Substitutions in a minibinder against an Enterococcus M15 family metallopeptidase

The target was an M15 family metallopeptidase from Enterococcus.

Target sequence: MVDKRIATSYEALKAAAKKVNINLHLVSSYRSVAYQKQVFNERVSQLESQDHLGREAAIKKAKLTMTEPGYSEHHTGLAVDVVDEKWLSSNPDMILDESYSKQPGAQWLQKNASRFGFIVRYPAGKENITKITYEPWHLRYVGIESAQYITTQDLTLEEYLTQLEKWEGYEH

Starting minibinder: MSMRELMKAEVKAGRSNPELRSLAEPFARLLARASSDAEFDEAFSDDLFEKYKEFERALIEALERSR

The predicted pose of the binder on its target:
């Protein structure tokens, strides 16, 4: 279930994708700190048993693919993990993977999400700024005008905030 | 990053620009009243959300003129 403030925008994004035969699938949206803690601990336990890791090594490995509790943008209610049904049916075991970037659904999202107020929050080639590897499925709502500006200027959210902080609004 | 945190940066930028200051003011008041993200989200009404889109549009237009 998406946040009320983004629900209309997300439904519009889905409707636009459907017109070009891309059926978006919401993998996750709002995530409480308590729930993220549960999911993170479950992943750590899986790595301990399946990969025969000590707890500290399992935590290190879990962090490569999952944000620690309290640090995820999903706690804001403004982030969604989205793929499409074609990808989901062909990759049921590893749906949130960078190889999704090569799929038509991911490429469509990259080109079109900004028209609906969403950005690809962790884009390719900006990892030194965002500190997160490329996530073609992770969309962040920032508002239509901001999303279009950020995307057309090839910015991350961090870079946009830096522009705002340095901007002096005197004479045009 | 929360909507509250994003709005703080936008309001600061908007208040530094005379033509945007009045558009930013409702959101400066919202930010001043809300002490947490939860209080902010509850107070950020549908009416304020529509006004926010107007403020956001004006802010982006001003940024584009300054580049």
């Amino acid at each position: 279930m998406v946040d009320k403030r983004i629900a209309t925008s997300y439904e519009a994004l889905k409707a636009a994708a459907k017109k070009v035969n891309i059926n978006l699938h919401l993998v996750s949206s709002y995530r409480s700190v308590a729930y993220q803690k549960q999911v993170f601990n479950e992943r750590v336990s899986q790595l301990e048993s399946q990969d025969h890791l000590g707890r500290e090594a399992a935590i290190k490995k879990a962090k490569l693919t999952m944000t620690e509790p309290g640090y995820s943008e999903h706690h804001t209610g403004l982030a969604v993990d989205v793929v499409d049904e074609k990808w989901l049916s062909s990759n049921p075991d590893m749906i949130l993977d960078e190889s999704y970037s090569k799929q038509p659904g991911a490429q469509w999202l990259q080109k079109n999400a900004s028209r609906f107020g969403f950005i690809v929050r962790y884009p390719a080639g900006k990892e030194n700024i965002t500190k997160i590897t490329y996530e073609p499925w992770h969309l962040r709502y920032v508002g239509i005008e901001s999303a279009q500006y950020i995307t057309t200027q090839d910015l991350t959210l961090e870079e946009y905030l830096t522009q705002l902080e340095k901007w002096e609004g005197y004479e045009h | 990053m929360s909507m509250r945190e994003l709005m703080k940066a936008e309001v600061k930028a908007g208040r530094s620009n005379p033509e945007l200051r009045s558009l930013a003011e409702p959101f400066a008041r919202l930010l001043a009243r809300a002490s947490s993200d939860a209080e902010f989200d509850e107070a950020f009404s549908d009416d304020l959300f529509e006004k926010y889109k107007e403020f956001e549009r004006a802010l982006i237009e001003a940024l584009e003129r300054s580049r």

All structures and outcomes described here are predictions from a structural model, and none was verified by measurement.

Design 1. The binder substitutions F to S at position 44 and R to K at position 65 were predicted to diminish binding greatly relative to the starting design. F44, in a loop, had only grazed target R5, and R65, in helix 4, had made no lasting contact with the target. The variant could not be placed reliably on the target. Such sparse contacts did not explain the loss, although removing a large aromatic side chain may have disturbed the binder's own fold. Neither substitution was kept.

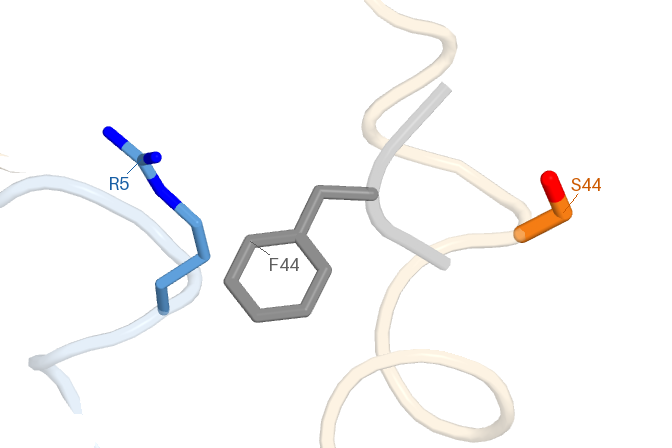
F to S at position 44, overlaid on the earlier design's pose beside target R5, with the old side chain in gray, the new one in orange and target residues in blue. Here and below, any dashes link polar atoms that lie close in one sampled model; the text counts only contacts that most of the models share.

Design 2. With P to A at position 18 and E to A at position 61, the binder came out ahead of the starting design in the prediction. Neither position, in helix 2 and helix 4 respectively, engaged the target consistently before or after. Alanine favors helical structure, so the benefit may have arisen within the binder, but it could not be assigned to either substitution. Both were carried forward in what became the best design so far.

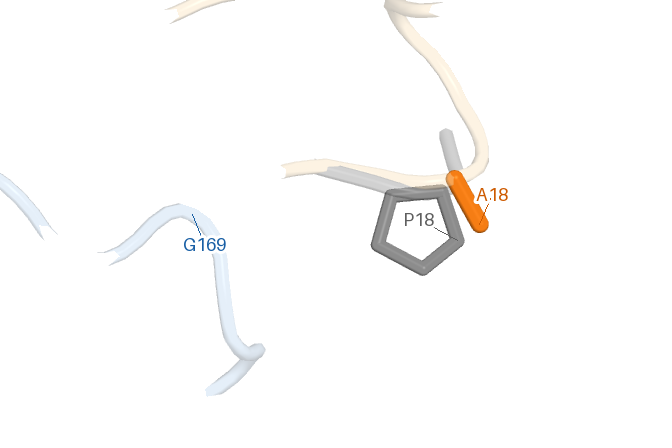
P to A at position 18, shown with target G169.

Design 3. Substituting L to K at position 63 and R to E at position 65 gave a predicted loss against the best design so far. Binder L63, in helix 4, had rested against target Y149 and W167, whereas R65 still had no regular partner. No dependable binding arrangement emerged for the variant. A charged lysine would be expected to suit two aromatic neighbors less well than leucine, but the charge reversal at position 65 may also have contributed. The pair was discarded.

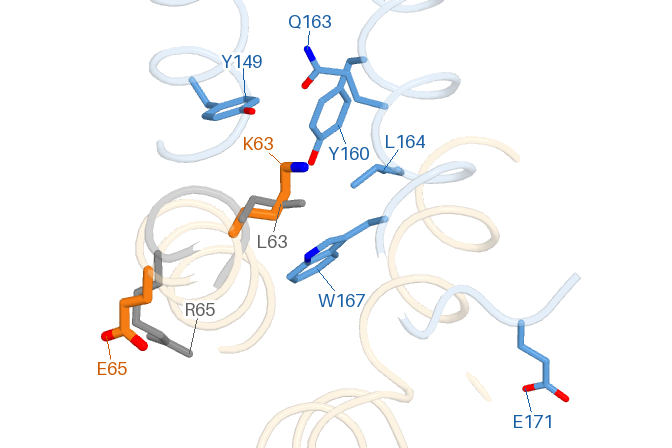
L to K at position 63 and R to E at position 65, with target Y149, Y160, Q163, L164, W167 and E171.

Design 4. For L to F at position 63 alone, the predicted effect was strongly negative. The leucine had lain against target Y149 and W167, and with phenylalanine the model no longer settled on a position for the binder. Because the new side chain was also hydrophobic, the result suggested that this site depended on size and shape as well, and that a rigid ring did not fit where a branched aliphatic chain did. L63 was retained.

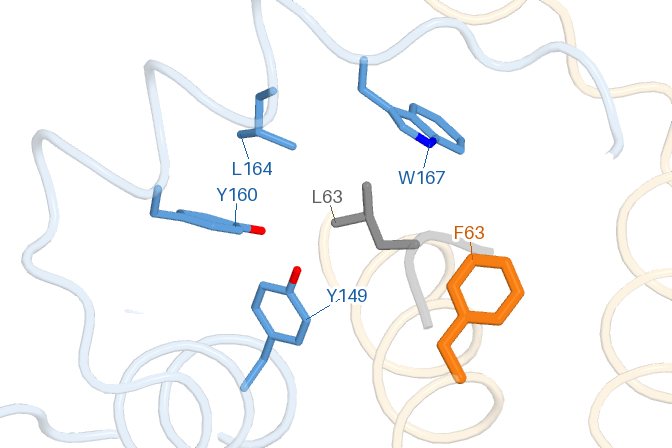
L to F at position 63, overlaid on the earlier design's pose, with target Y149, Y160, L164 and W167.

Design 5. A single substitution, E to K at position 19, was predicted to boost binding. Neither side chain at this helix 2 position held a contact with the target, and elsewhere binder N17 ceased to lie against target W167. The contacts therefore did not account for the gain. One possibility was a longer-range electrostatic effect, since the target's nearby C-terminal segment carried the acidic E168 and E171. K19 was incorporated into the best design so far.

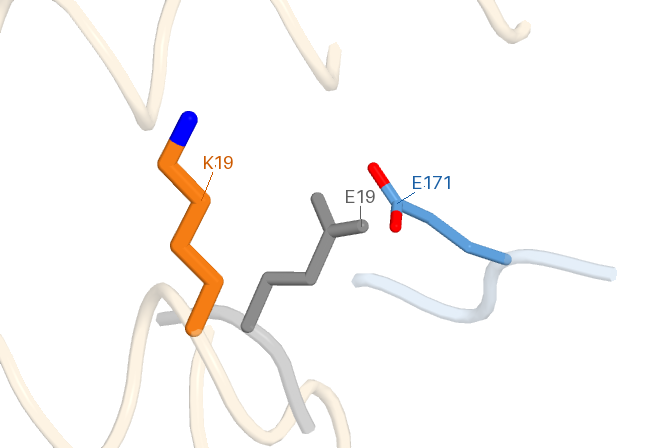
E to K at position 19, shown with target E171.

Design 6. The combination of A to H at position 9 and L to Q at position 20 came out behind in the prediction. In helix 1, A9 had only brushed target L161 and L164, whereas H9 lay against L161 and E165 and formed hydrogen bonds to E165 and Y170. Binder K12 and R15 also picked up contacts with the target's C-terminal segment. However, Q20 in helix 2 lost the contact that leucine had made with target W167, and binder E56 and I60 no longer pressed against target S146. The lost packing may have outweighed the new contacts, although the two substitutions were not separated. Both were dropped.

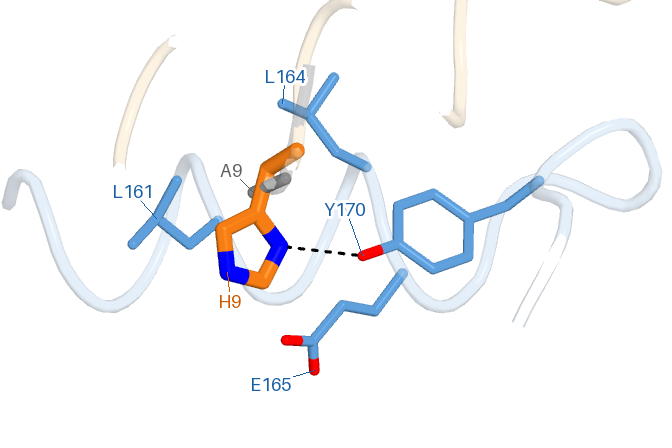
A to H at position 9, with target L161, L164, E165 and Y170.

Design 7. With S to D at position 16 and E to L at position 56, the design was inferior by the score. Position 16, in helix 1, made only marginal contact with target E168 in either form, though aspartate brought a second negative charge near it. In helix 4, E56 had lain along target G143, E145 and S146 and donated or accepted a hydrogen bond at S146, at the cost of sitting near the like charge of E145. L56 removed that repulsion, but it could not form the hydrogen bond and only skimmed this stretch. The loss of a polar contact, the added charge at position 16, or both could have been responsible, and neither substitution was kept.

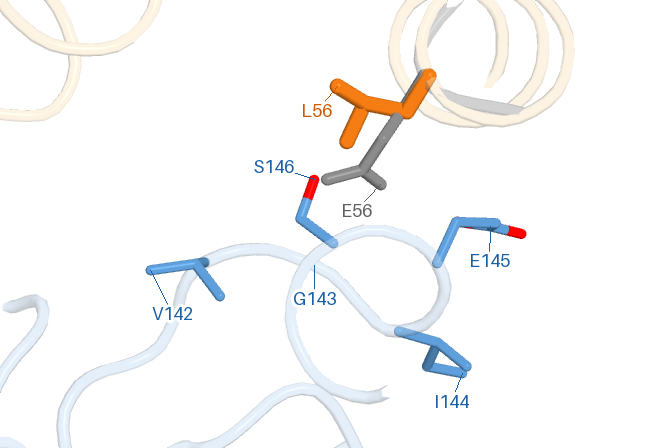
E to L at position 56, with target V142, G143, I144, E145 and S146.

Design 8. A large predicted loss followed A to T at position 13 together with N to E at position 17. Binder A13, in helix 1, had nestled against target L164 and W167, with a hydrogen bond between its backbone and that of target G169. N17, in the following loop, had formed a hydrogen bond to target E171. The variant's placement was too uncertain for new contacts to be assigned. Threonine may have crowded a close approach, and glutamate may have been repelled by E171. The best design so far was unchanged.

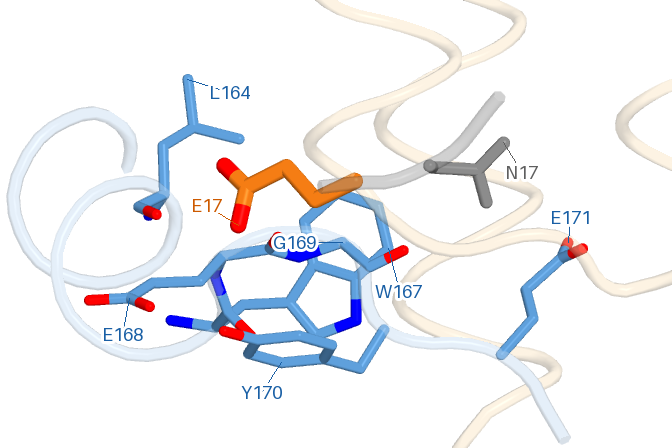
N to E at position 17, overlaid on the earlier design's pose, with target L164, W167, E168, G169, Y170 and E171.

Design 9. The substitutions M to R at position 3 and R to Q at position 67 produced a predicted gain. Binder R3, in helix 1, kept methionine's contact with target L78 and added a salt bridge to target D3, despite lying near the positive target R5. At the binder's C terminus, Q67 formed a hydrogen bond to target Y149 in place of arginine's bond to Q153. Elsewhere, binder A9, S16 and N17 gained contacts with target L164, G169 and W167, respectively, while binder E10, D41 and F49 lost theirs with target Y160, R5 and Y141. Arginine plausibly suited position 3 by offering both an aliphatic stem and a charged tip, but its share of the gain was not isolated. This became the best design so far.

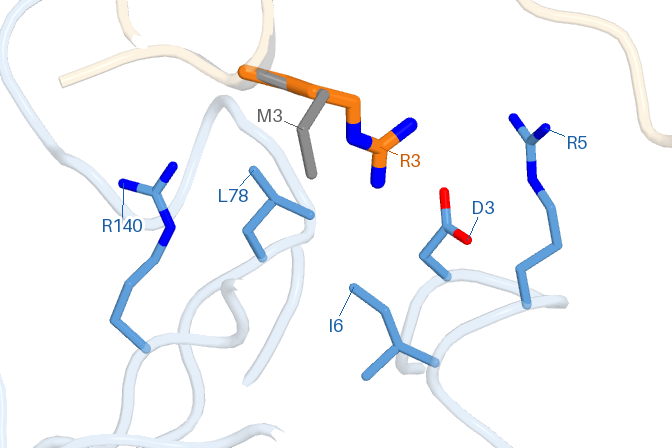
M to R at position 3, with target D3, R5, I6, L78 and R140.

Design 10. On its own, R to N at position 65 was predicted to diminish binding sharply. In the best design so far, binder R65 had formed a salt bridge with target E171, which the shorter, neutral asparagine did not replace. The binder also shifted on the target, losing the contacts of A9, S16 and N17 with target L164, G169 and W167. This suggested that the arginine helped to hold the binder against the target's C-terminal segment, and it was retained.

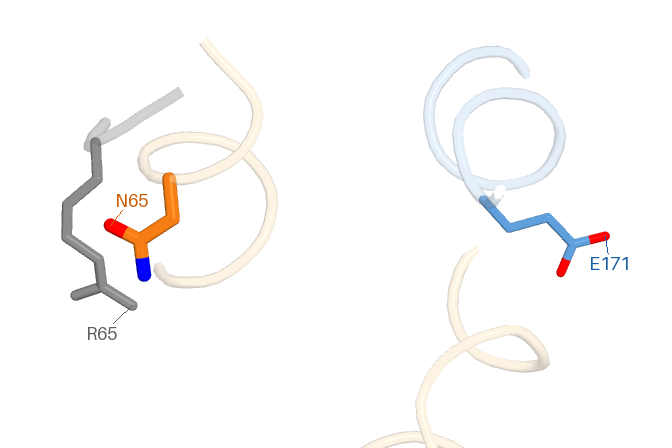
R to N at position 65, shown with target E171.

Design 11. The predicted effect of Q to F at position 67 was negative. Glutamine had formed a hydrogen bond to target Y149, whereas phenylalanine leaned against target Q163 instead. The ring's contact apparently did not make up for the lost bond, which suggested that the binder's last residue was better served by a polar side chain. Q67 stayed in place.

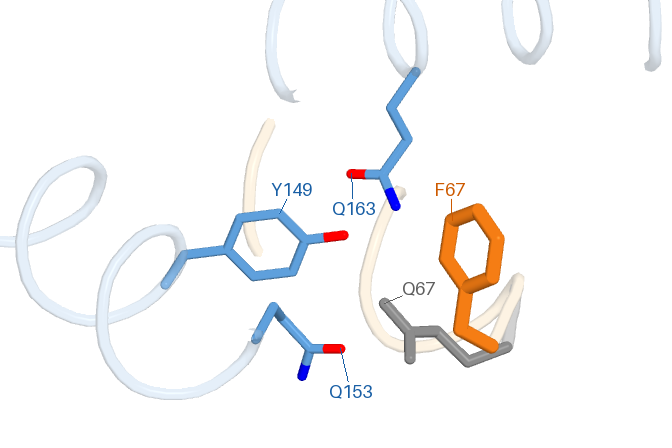
Q to F at position 67, with target Y149, Q153 and Q163.

Design 12. Pairing E to D at position 25 with E to Q at position 56 gave a design that was superior by the score. Position 25, in helix 2, had no persistent contact with the target in either form. Binder E56 had lain along target G143, E145 and S146 with a hydrogen bond to S146, and Q56 exchanged these contacts for a hydrogen bond to the backbone of target V142. Unlike the leucine of design 7, glutamine removed the negative charge near target E145 while still able to form hydrogen bonds. This was a plausible source of the gain, although a contribution from D25 could not be excluded. Both substitutions entered the best design so far.

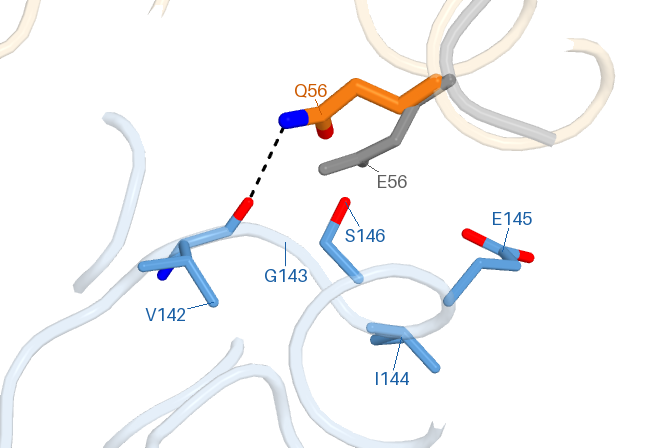
E to Q at position 56, with target V142, G143, I144, E145 and S146.

Design 13. Introducing S to R at position 16 and N to S at position 17 left predicted binding essentially unchanged. Binder S16 had formed a hydrogen bond to the backbone of target G169, whereas R16 reached the backbone of L164, E165 and W167 and lay against E168. S17 stayed in contact with target W167 and G169 but lacked asparagine's hydrogen bonds to G169 and E171. Binder S66 gained a bond to the backbone of target Y170 but no longer pressed against W167, and binder A9 lost contact with target L164. The gains and losses appeared to cancel, and the substitutions were not adopted.

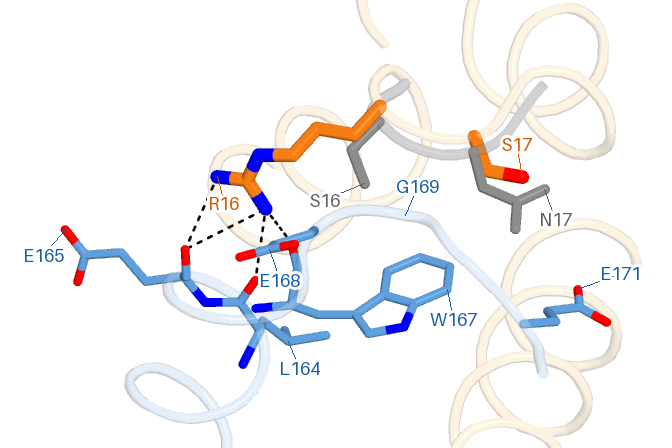
S to R at position 16 and N to S at position 17, with target L164, E165, W167, E168, G169 and E171.

Design 14. With A to K at position 13 and R to K at position 65, the binder came out far behind in the prediction. A13 had touched target L164, whereas K13 spread across L164, E165, W167 and Y170 and formed hydrogen bonds to the backbone of L164 and W167. K65, although still positive, did not keep the salt bridge to target E171. Binder S16 and Q56 found new contacts with target Y170 and S146, but binder M1, A9 and S16 lost those with target E73, L164 and G169. The bulky K13 may have displaced its neighbors, and design 10 suggested that losing R65 could itself be costly. Neither substitution was kept.

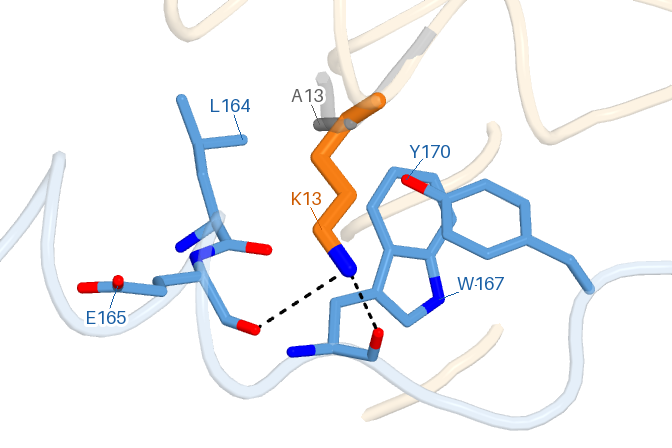
A to K at position 13, with target L164, E165, W167 and Y170.

Design 15. Substituting A to V at position 13 and D to Y at position 46 was predicted to diminish binding severely. Binder A13 had sat against target L164, and D46, in helix 4, had formed a salt bridge with target R5. The model found no convincing arrangement for the new complex. Valine added branched bulk and favors helices less than alanine does, while tyrosine could not reproduce the charge pairing, so either might have caused the loss. The pair was set aside.

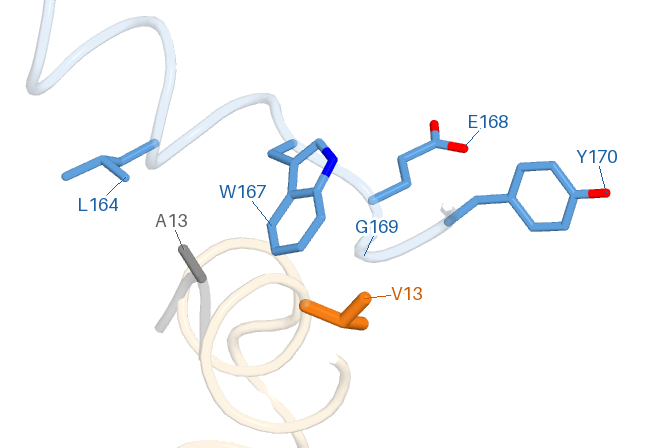
A to V at position 13, overlaid on the earlier design's pose, with target L164, W167, E168, G169 and Y170.

Design 16. For E to V at position 10 with F to E at position 44, the predicted effect was strongly negative. Binder E10, in helix 1, had made only glancing contact with target S146 and L164, and F44 had formed a hydrogen bond to target R5 through its backbone. The variant could not be positioned with any certainty. Neither side chain had contributed much direct contact, so the interface did not explain the result. As in design 1, a polar replacement for F44 may have unsettled the binder itself. Both substitutions were discarded.

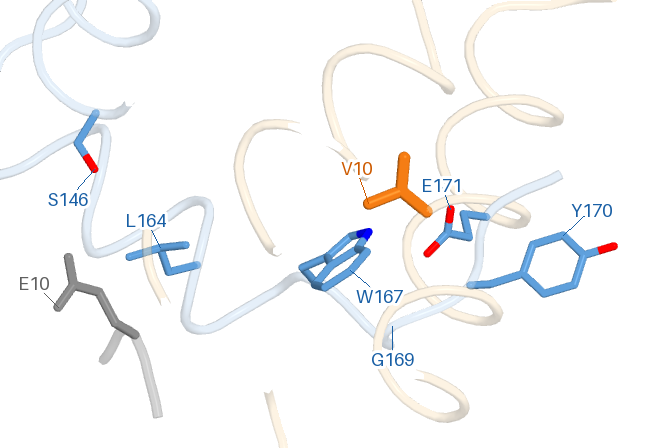
E to V at position 10, overlaid on the earlier design's pose, with target S146, L164, W167, G169, Y170 and E171.

The best design overall was design 12, which came out far ahead of the starting design in the prediction and had a confidently modelled interface. It carried M to R at position 3, P to A at position 18, E to K at position 19, E to D at position 25, E to Q at position 56, E to A at position 61 and R to Q at position 67.

Final minibinder: MSRRELMKAEVKAGRSNAKLRSLADPFARLLARASSDAEFDEAFSDDLFEKYKEFQRALIAALERSQ

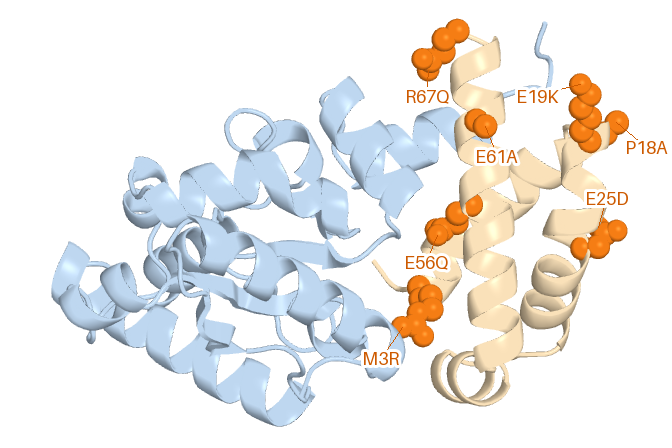
The whole final complex, with the target in pale blue, the binder in pale orange and the side chains that differ from the start as orange spheres.

The predictions favored a binder that covered the target's hydrophobic surface with aliphatic side chains. Binder L20, L59, A62 and L63 gathered around target W167, I60 and L63 met Y149, and M1, L6, A9 and A13 covered V142, L157, Y160, L161 and L164. Of these, only position 63 was varied alone, and leucine was much preferred there to phenylalanine. Alanine appeared safest at position 13, since every design with a larger residue there fell far behind, though always alongside a second substitution.

Around this core, the predictions favored matched polar groups. These were arginine at binder position 65 for target E171, a hydrogen-bonding residue such as glutamine at position 67 for target Y149 and, less certainly, glutamine at position 56 for the backbone of target V142. Salt bridges from binder R3, D46 and R57 to target D3, R5 and E145, respectively, accompanied them, and lysine was preferred to glutamate at position 19 without any direct contact.

The predictions argued against replacing R65, putting a ring or a charge at position 63, and placing hydrophobic residues at positions 56 and 67. Removing L20 or F44 and adding negative charge near target E168 and E171 also appeared unfavorable, although these were seen only in paired substitutions. New contacts at one position did not ensure a predicted gain when established ones were lost elsewhere.